The site on this colicin poses a mixed chemical problem: nonpolar helical side chains lie among glutamates and small hydroxyl groups, beside a lysine-rich loop and strand. A binder has to cover that surface while accommodating the polar groups it takes out of water.

Target sequence: MKSIPHWLRIWIQSALIGEIYPSIRAIAVKFTDSKEFTLRYYLEKEPTDFDRESCSMVMTEILANTSSKEEIKKVKEECFFSDKLLRDIDVLDGLVFARREYEIEK

Starting nanobody (VHH): EVQLVESGGGLVQPGRSLTLSCAASGSISDKYVVGWYRQAPGKQRELVAAIIGSRTKYADSVKGRFTISRDNAKNSIYLQMNSLRPEDTALYYCARPDFGGEDLTYWGQGTQVTVSS

Modelled complex:
Amino acid sequence: MKSIPHWLRIWIQSALIGEIYPSIRAIAVKFTDSKEFTLRYYLEKEPTDFDRESCSMVMTEILANTSSKEEIKKVKEECFFSDKLLRDIDVLDGLVFARREYEIEK
Amino acid sequence: EVQLVESGGGLVQPGRSLTLSCAASGSISDKYVVGWYRQAPGKQRELVAAIIGSRTKYADSVKGRFTISRDNAKNSIYLQMNSLRPEDTALYYCARPDFGGEDLTYWGQGTQVTVSS
């Protein structure tokens, strides 16, 4: 996560406390030089309104730490179903959460 | 555009209660997070409570004392504040994030809550 500033890593980690639930397989983040922040959920089932609400609540908590638009200028929330192995997903600028998963076959 | 107007602030003694109201003139449907924030002089703004759909979240400092609620028929959000303390003194804002717009959040002008003997 070298492109994610330390202050943003702290805000993300704080916002995720108590917000992880079993169907979340991974959470990836991206933060661009133009200060656009992406929060992406990889889910084990098709996203529901519950999943989108959960993502929006976490984003709201992250943004509550800002003092102006100079830290984060735009945001994007993404909720995707994925059945790929976690090693094969697009991790963006890095994962902030990964569920422990076991391969049944090797 | 969404306009948000807070009301219900005032001067109260410690241990008393207040209800803040936030009336909206635009859509604040259940799909948007709406929250109450506060800022005391010389301090950073903090999220006090947020609601989306039936889900709520509270700052640790207010859990068990404050309750956020939504009335869709009145297009309004409320904050019930019980067992008020001097450290709850602040300007209280209602806000709705607008993650797709130029501004990330629609803000009200705020209502002052002062807890003092």
């Amino acid at each position: 996560m070298k492109s994610i500033p330390h202050w943003l890593r702290i805000w993300i980690q704080s916002a995720l406390i108590g917000e992880i639930y079993p169907s979340i397989r991974a959470i990836a983040v991206k933060f661009t030089d133009s200060k656009e922040f992406t929060l992406r959920y990889y889910l084990e089932k098709e996203p529901t309104d519950f999943d989108r609400e959960s993502c929006s609540m976490v984003m709201t908590e992250i943004l509550a730490n800002t003092s102006s638009k100079e830290e984060i200028k735009k945001v994007k929330e993404e909720c995707f179903f994925s059945d790929k192995l976690l090693r094969d997903i697009d991790v963006l600028d890095g994962l902030v959460f990964a569920r422990r998963e076991y391969e049944i076959e090797k | 555009e969404v306009q948000l107007v807070e009301s219900g602030g005032g001067l109260v003694q410690p241990g008393r209660s207040l209800t803040l109201s936030c009336a909206a003139s635009g859509s604040i449907s259940d799909k948007y997070v709406v929250g109450w924030y506060r800022q005391a002089p010389g301090k950073q703004r903090e999220l006090v409570a947020a609601i989306i759909g039936s889900r709520t979240k509270y700052a640790d400092s207010v859990k068990g004392r404050f309750t956020i609620s939504r009335d869709n028929a009145k297009n309004s959000i409320y904050l019930q504040m019980n067992s008020l303390r001097p450290e709850d003194t602040a300007l209280y804002y209602c806000a709705r994030p607008d993650f797709g717009g130029e501004d990330l959040t629609y803000w009200g002008q705020g209502t002052q809550v002062t807890v003092s003997s």

All structures and effects on binding described here were computed, not measured. Numbering runs sequentially along each chain and follows no antibody scheme.

## Variant 1: K31→R

Binder K31, in CDR1, had no stable contact with the target. Following K31→R, the binder was predicted to bind about as tightly as the starting design, which remained the current lead. The arginine only grazed target E53, probably too lightly for the opposite charges to matter.

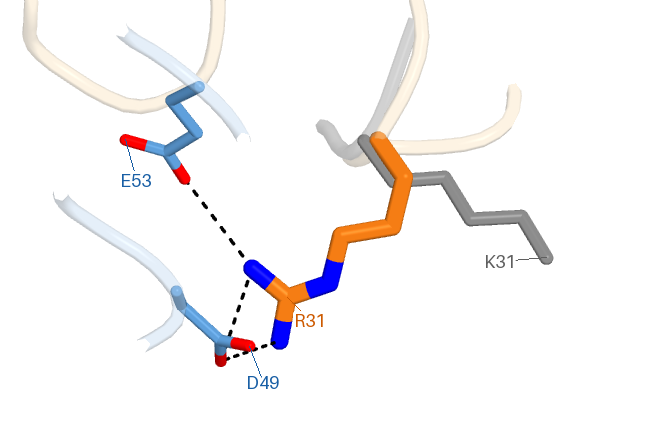
K31→R near target D49 and E53, with the old side chain gray, the new one orange and target residues blue. Dashes in these pictures mark polar contacts in a single prediction; the text follows the consensus of the predictions, so the two can differ.

## Variant 2: I51→L/G53→D/K57→R

In CDR2, binder I51 brushed target M57, and binder G53 brushed target E53. Binder K57 formed salt bridges with target E19 and E61 and lay against M57 and E61. This variant was predicted to bind far worse and was dropped. No reliable bound arrangement emerged, so contacts could not explain the loss. An aspartate near target E53 might have been repelled, but that edit was not isolated.

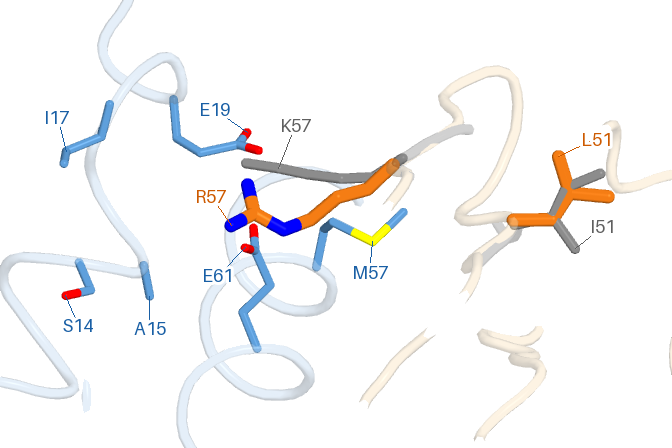
K57→R/I51→L laid onto the earlier design's pose, with target S14, A15, I17, E19, M57 and E61.

## Variant 3: D30→G

Binder D30, in CDR1, made no lasting target contact. With D30→G, predicted affinity was maintained, and the edit was not kept. The glycine skimmed target E53, and binder R55 lost its salt bridge to target E19, suggesting that neither that bridge nor the aspartate was essential.

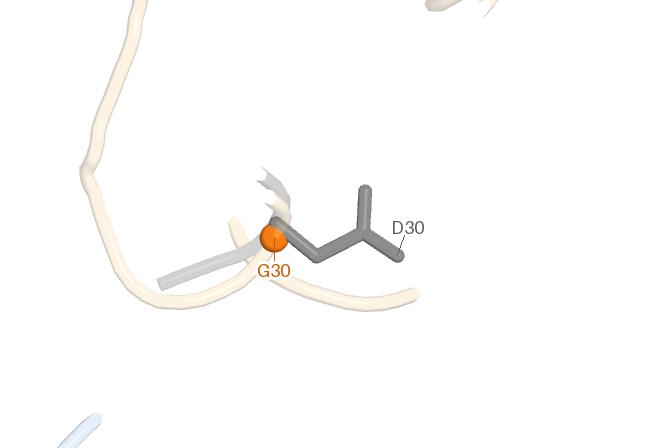
D30→G, with no target residue close enough to draw.

## Variant 4: F99→V

Binder F99, in CDR3, rested against target M59, L63, V75 and E77, spanning helix and strand. Following F99→V, the binder was expected to bind less tightly, so phenylalanine stayed. Valine reached only target E77, although binder I52 gained contact with target M57. The short side chain was probably unable to cover the nonpolar patch that the ring had buried.

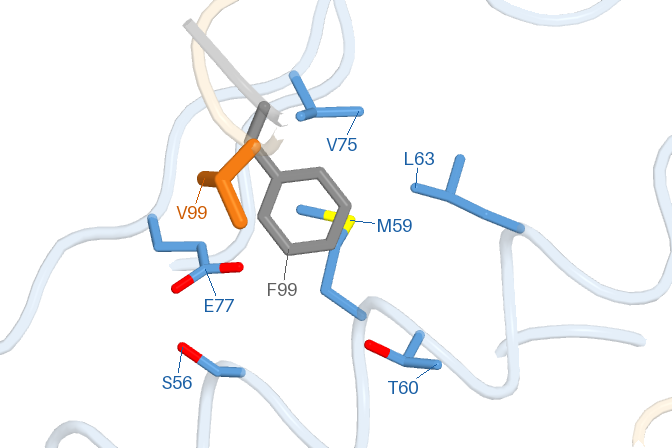
F99→V with target S56, M59, T60, L63, V75 and E77.

## Variant 5: V33→T/I52→A

Binder V33, in CDR1, sat against target S56, M57 and T60, while binder I52, in CDR2, leaned on target E53. The variant was predicted to bind worse and was set aside. Threonine hydrogen-bonded to target S56 and retained the other contacts, and alanine still met target E53.

Elsewhere, binder G101 gained a backbone hydrogen bond with target V75, and binder Y106 met target K69. However, binder L47 left target A64, and binder F99 left target M59 and L63. The lost nonpolar packing may have outweighed the gains, though neither edit could be blamed alone.

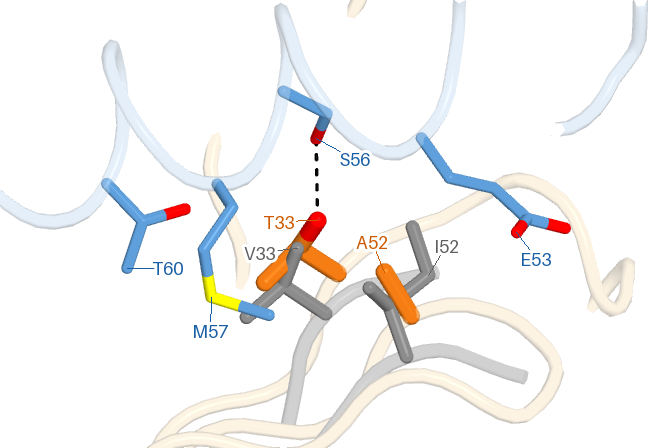
V33→T/I52→A with target E53, S56, M57 and T60.

## Variant 6: A50→M/K57→L

Binder A50 and K57, both in CDR2, touched target M57, and the lysine also paired with target E19 and E61. Computed affinity worsened sharply, and the current lead stood. The variant could not be placed on the target with confidence. Crowding by the larger methionine, or a leucine beside acidic groups, was a possible but unconfirmed cause.

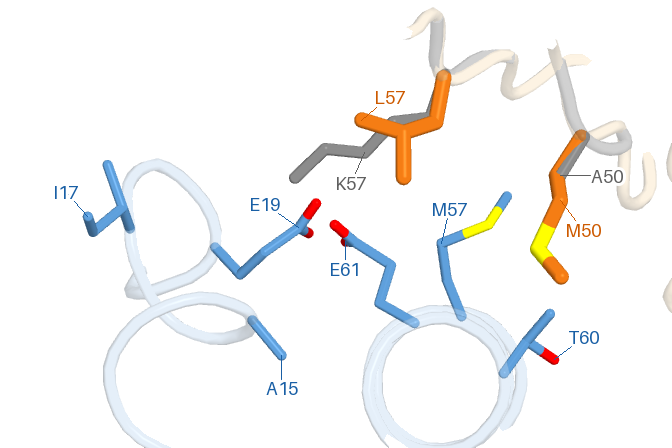
A50→M/K57→L laid onto the earlier design's pose, with target A15, I17, E19, M57, T60 and E61.

## Variant 7: V34→M

Binder V34, in CDR1, had no persistent contact with the target. Following V34→M, the binder was predicted to bind more tightly and became the current lead. Methionine made no stable contact either, but binder F99 gained packing against target T60. This position usually faces a nanobody's core, so the edit may have adjusted the binding loops from within.

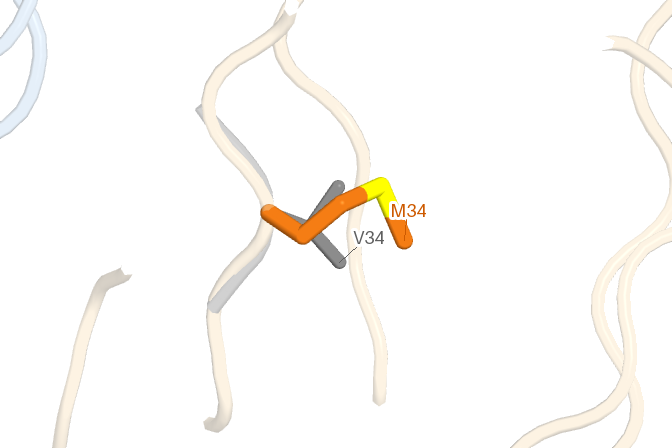
V34→M, with no target residue near enough to show.

## Variant 8: G53→A/T105→F

Binder G53, in CDR2, just reached target E53, and binder T105, in CDR3, had no regular partner. The variant was expected to bind better, and both edits entered the current lead. Alanine remained marginal, while phenylalanine settled against target L63. Binder V33 picked up target M57, whereas binder F99 lost target T60 and binder L104 lost target K73. Added nonpolar burial or a stiffer CDR2 could have helped; the edits were not tested separately.

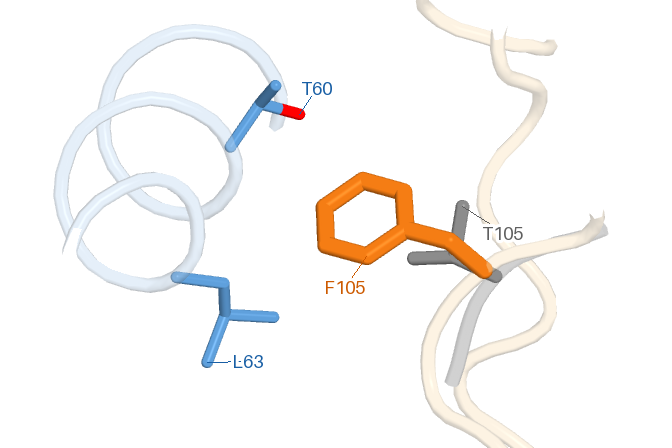
T105→F with target T60 and L63.

## Variant 9: K57→I/L104→K

Binder K57 bridged target E19 and E61, and binder L104, in CDR3, lay against target L63. Modelled affinity worsened, and neither edit was kept. Isoleucine retained packing with target M57 and E61 but formed no salt bridges. The new lysine still touched target L63 and hydrogen-bonded to target T66 and the backbone of S67 and E70. Binder F105 gained target A64, while binder F99 lost target M59. The new hydrogen bonds perhaps failed to offset the disturbed ring packing or a wholly nonpolar residue beside the glutamates.

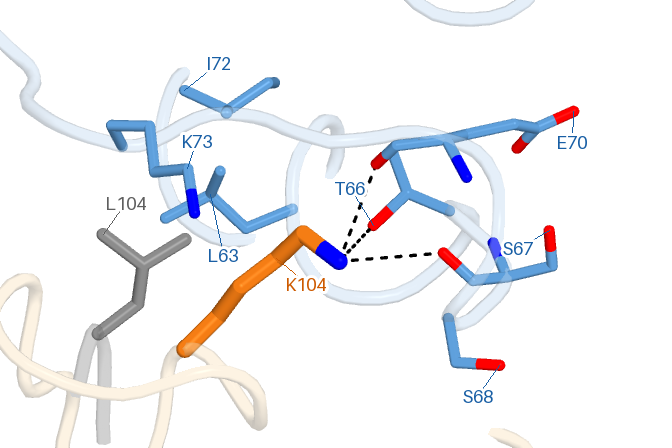
L104→K with target L63, T66, S67, S68, E70, I72 and K73.

## Variant 10: K57→H

Here binder K57, the salt-bridge partner of target E19 and E61, changed alone. Following K57→H, the binder was expected to bind about as tightly as the current lead, which kept its lysine. Histidine lost the bridges but stayed against target M57 and E61. This suggested that a polar side chain that packed well could stand in for the charge pairing.

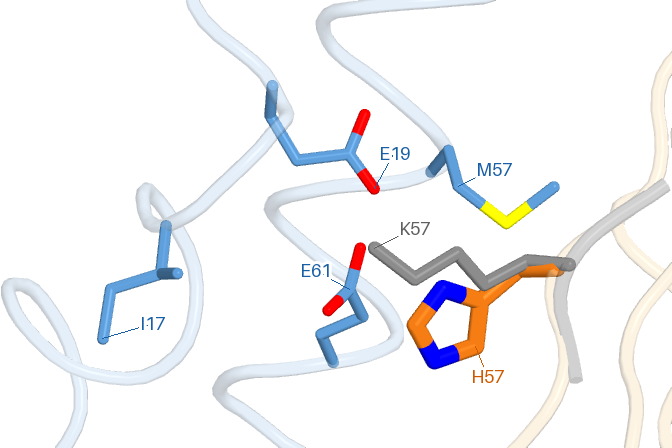
K57→H with target I17, E19, M57 and E61.

## Variant 11: K31→R/R55→M

Binder K31 still lacked a stable partner. Binder R55, in CDR2, now lay along target F50, E53 and S54, with a salt bridge to E53 and hydrogen bonds to S54 and the F50 backbone. The variant was predicted to bind about equally well and was not adopted. Binder R31 made no lasting contact, while methionine covered target F50, E53, S54 and M57. Nonpolar packing apparently made up for the lost polar bonds.

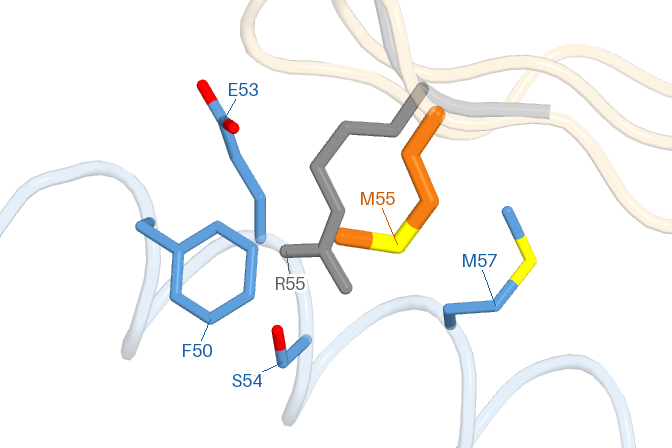
R55→M with target F50, E53, S54 and M57.

## Variant 12: V33→L/D103→Q/L104→P

Binder V33 contacted target S56, M57 and T60. In CDR3, binder D103 grazed target K69 and binder L104 rested on target L63. Predicted affinity worsened, leaving the current lead unchanged. Leucine kept valine's partners, but glutamine and proline only brushed target K73, and binder F99 also lost target L63.

Binder framework residues Y37, Q44 and R45 gained hydrogen bonds to target T60, the N65 backbone and the T66 backbone, respectively. A reshaped CDR3 that covered target L63 less fully was a plausible cause, though no edit was isolated.

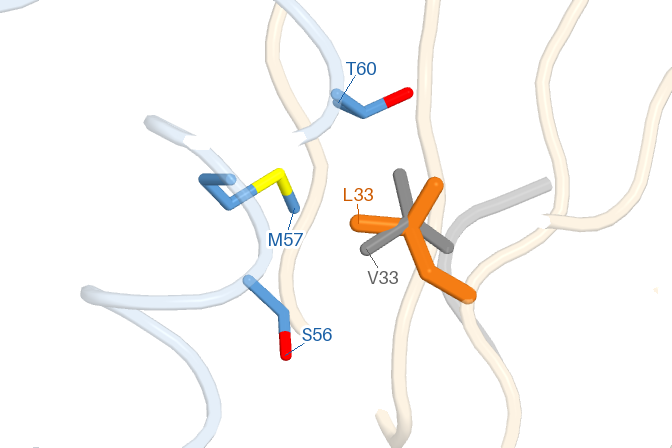
V33→L with target S56, M57 and T60.

## Variant 13: I52→L/R55→K/D103→L

Binder I52 touched target E53, binder R55 engaged target F50, E53 and S54, and binder D103 skimmed target K69. Following these edits, the binder was predicted to bind far less tightly and was discarded. The leucines kept their predecessors' contacts. Lysine retained the hydrogen bond to target S54 but left F50 and E53, instead bridging to target E19 and touching M57.

Binder V33 lost target M57 and binder L104 lost target L63, although binder F99 regained target T60. Packing seemed to have shifted across the interface, but the contacts did not clearly explain so large a loss.

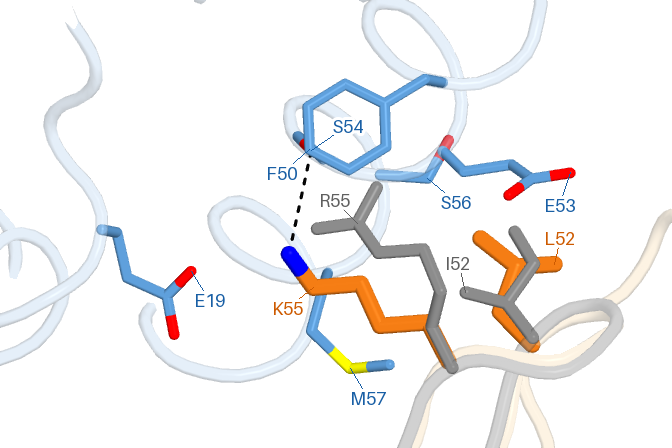
R55→K/I52→L with target E19, F50, E53, S54, S56 and M57.

## Variant 14: I52→W/F99→A

Binder I52 leaned on target E53, and binder F99 covered target M59, L63, V75 and E77. The variant was expected to bind far worse and was not carried forward. It gave no dependable model of the complex. Removal of the ring was a likely contributor, given F99→V, and the bulky tryptophan may have added a clash.

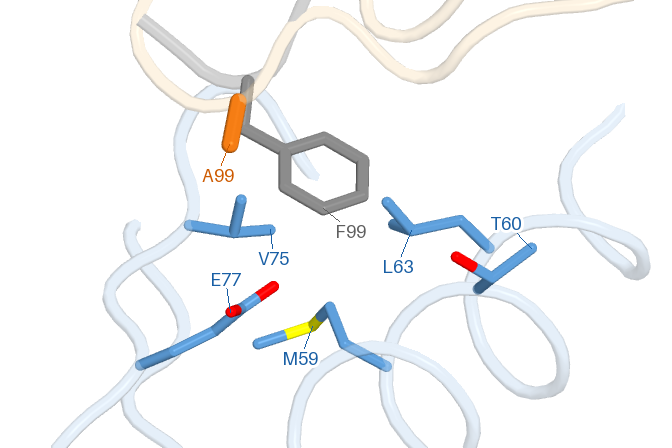
F99→A with target M59, T60, L63, V75 and E77.

## Variant 15: K31→R/R55→M/P97→D

Neither binder K31 nor binder P97, in CDR3, had a stable target contact, while binder R55 lay along target F50, E53 and S54. Computed affinity improved, and this variant became the current lead. Methionine again covered those residues and target M57, while binder R31 and D97 found no regular partners. Binder F99 gained target T60 and binder L104 gained target K74, as binder V33 lost target M57.

Because K31→R/R55→M had made little difference to the same lead, the comparison pointed to P97→D, at least in this background. It probably acted indirectly, through the shape of CDR3.

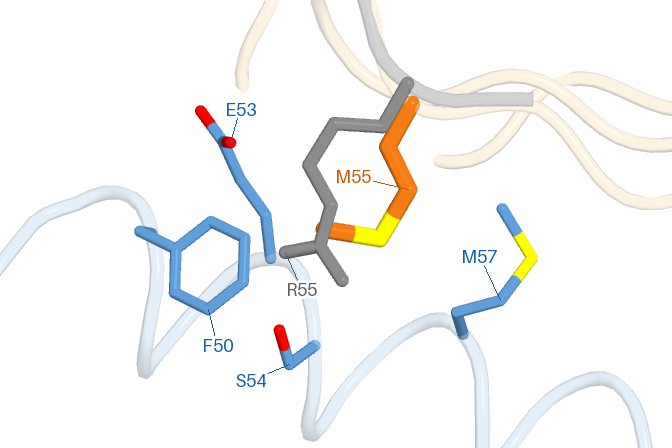
R55→M with target F50, E53, S54 and M57.

## Variant 16: V33→N

Binder V33 now sat against target S56 and T60. Following V33→N, the binder was expected to bind far less tightly, so valine stayed. Asparagine touched and hydrogen-bonded to target T60 but left S56. Target K69 also lost its backbone hydrogen bond with binder E102 and its salt bridge with binder D103. Burying an amide here may have been costly and unsettled CDR3 as well.

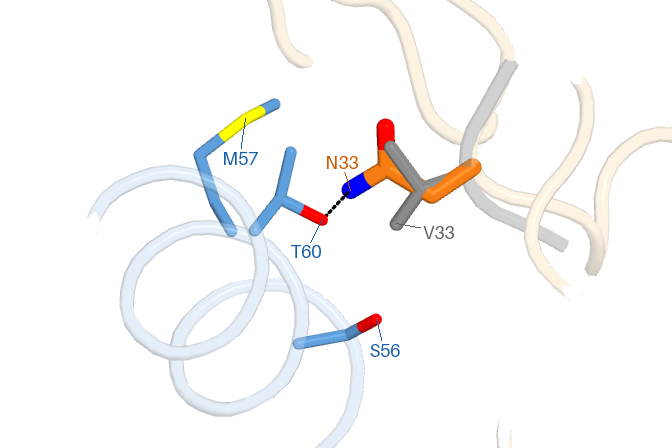
V33→N with target S56, M57 and T60.

## The final design and what the target wants

The best design overall was variant 15, carrying K31→R/V34→M/G53→A/R55→M/P97→D/T105→F. It was predicted to bind far better than the start, with a confidently modelled interface.

Final sequence: EVQLVESGGGLVQPGRSLTLSCAASGSISDRYVMGWYRQAPGKQRELVAAIIASMTKYADSVKGRFTISRDNAKNSIYLQMNSLRPEDTALYYCARDDFGGEDLFYWGQGTQVTVSS

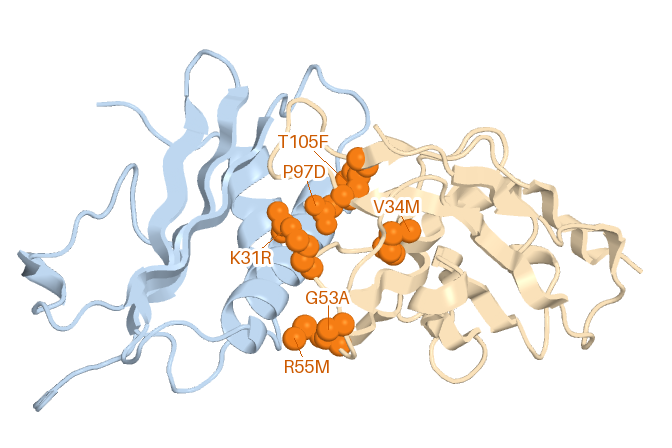
The final complex, with the target pale blue, the binder pale orange and side chains that differ from the start as orange spheres.

The predictions favored a large aromatic at binder position 99, covering target M59, L63 and V75, with nonpolar binder L104 and F105 also meeting target L63. They favored a compact nonpolar valine at binder position 33, against target S56 and T60. Binder L47, A50 and I52 completed the packing against target A64, M57 and E53, respectively, and binder E102 and D103 held target K69.

Salt bridges in CDR2 appeared replaceable: binder position 57 accepted lysine or histidine beside target E19 and E61, and position 55 accepted arginine or methionine along the helix. Binder M34 and D97 seemed to help without steadily touching the target.

The predictions argued against shrinking binder F99 or making position 33 polar. Less firmly, since the edits came in groups, they disfavored extra bulk at binder positions 50 and 52, aliphatic residues at 57, and lysine or proline at 104. New hydrogen bonds did not rescue variants that gave up nonpolar packing.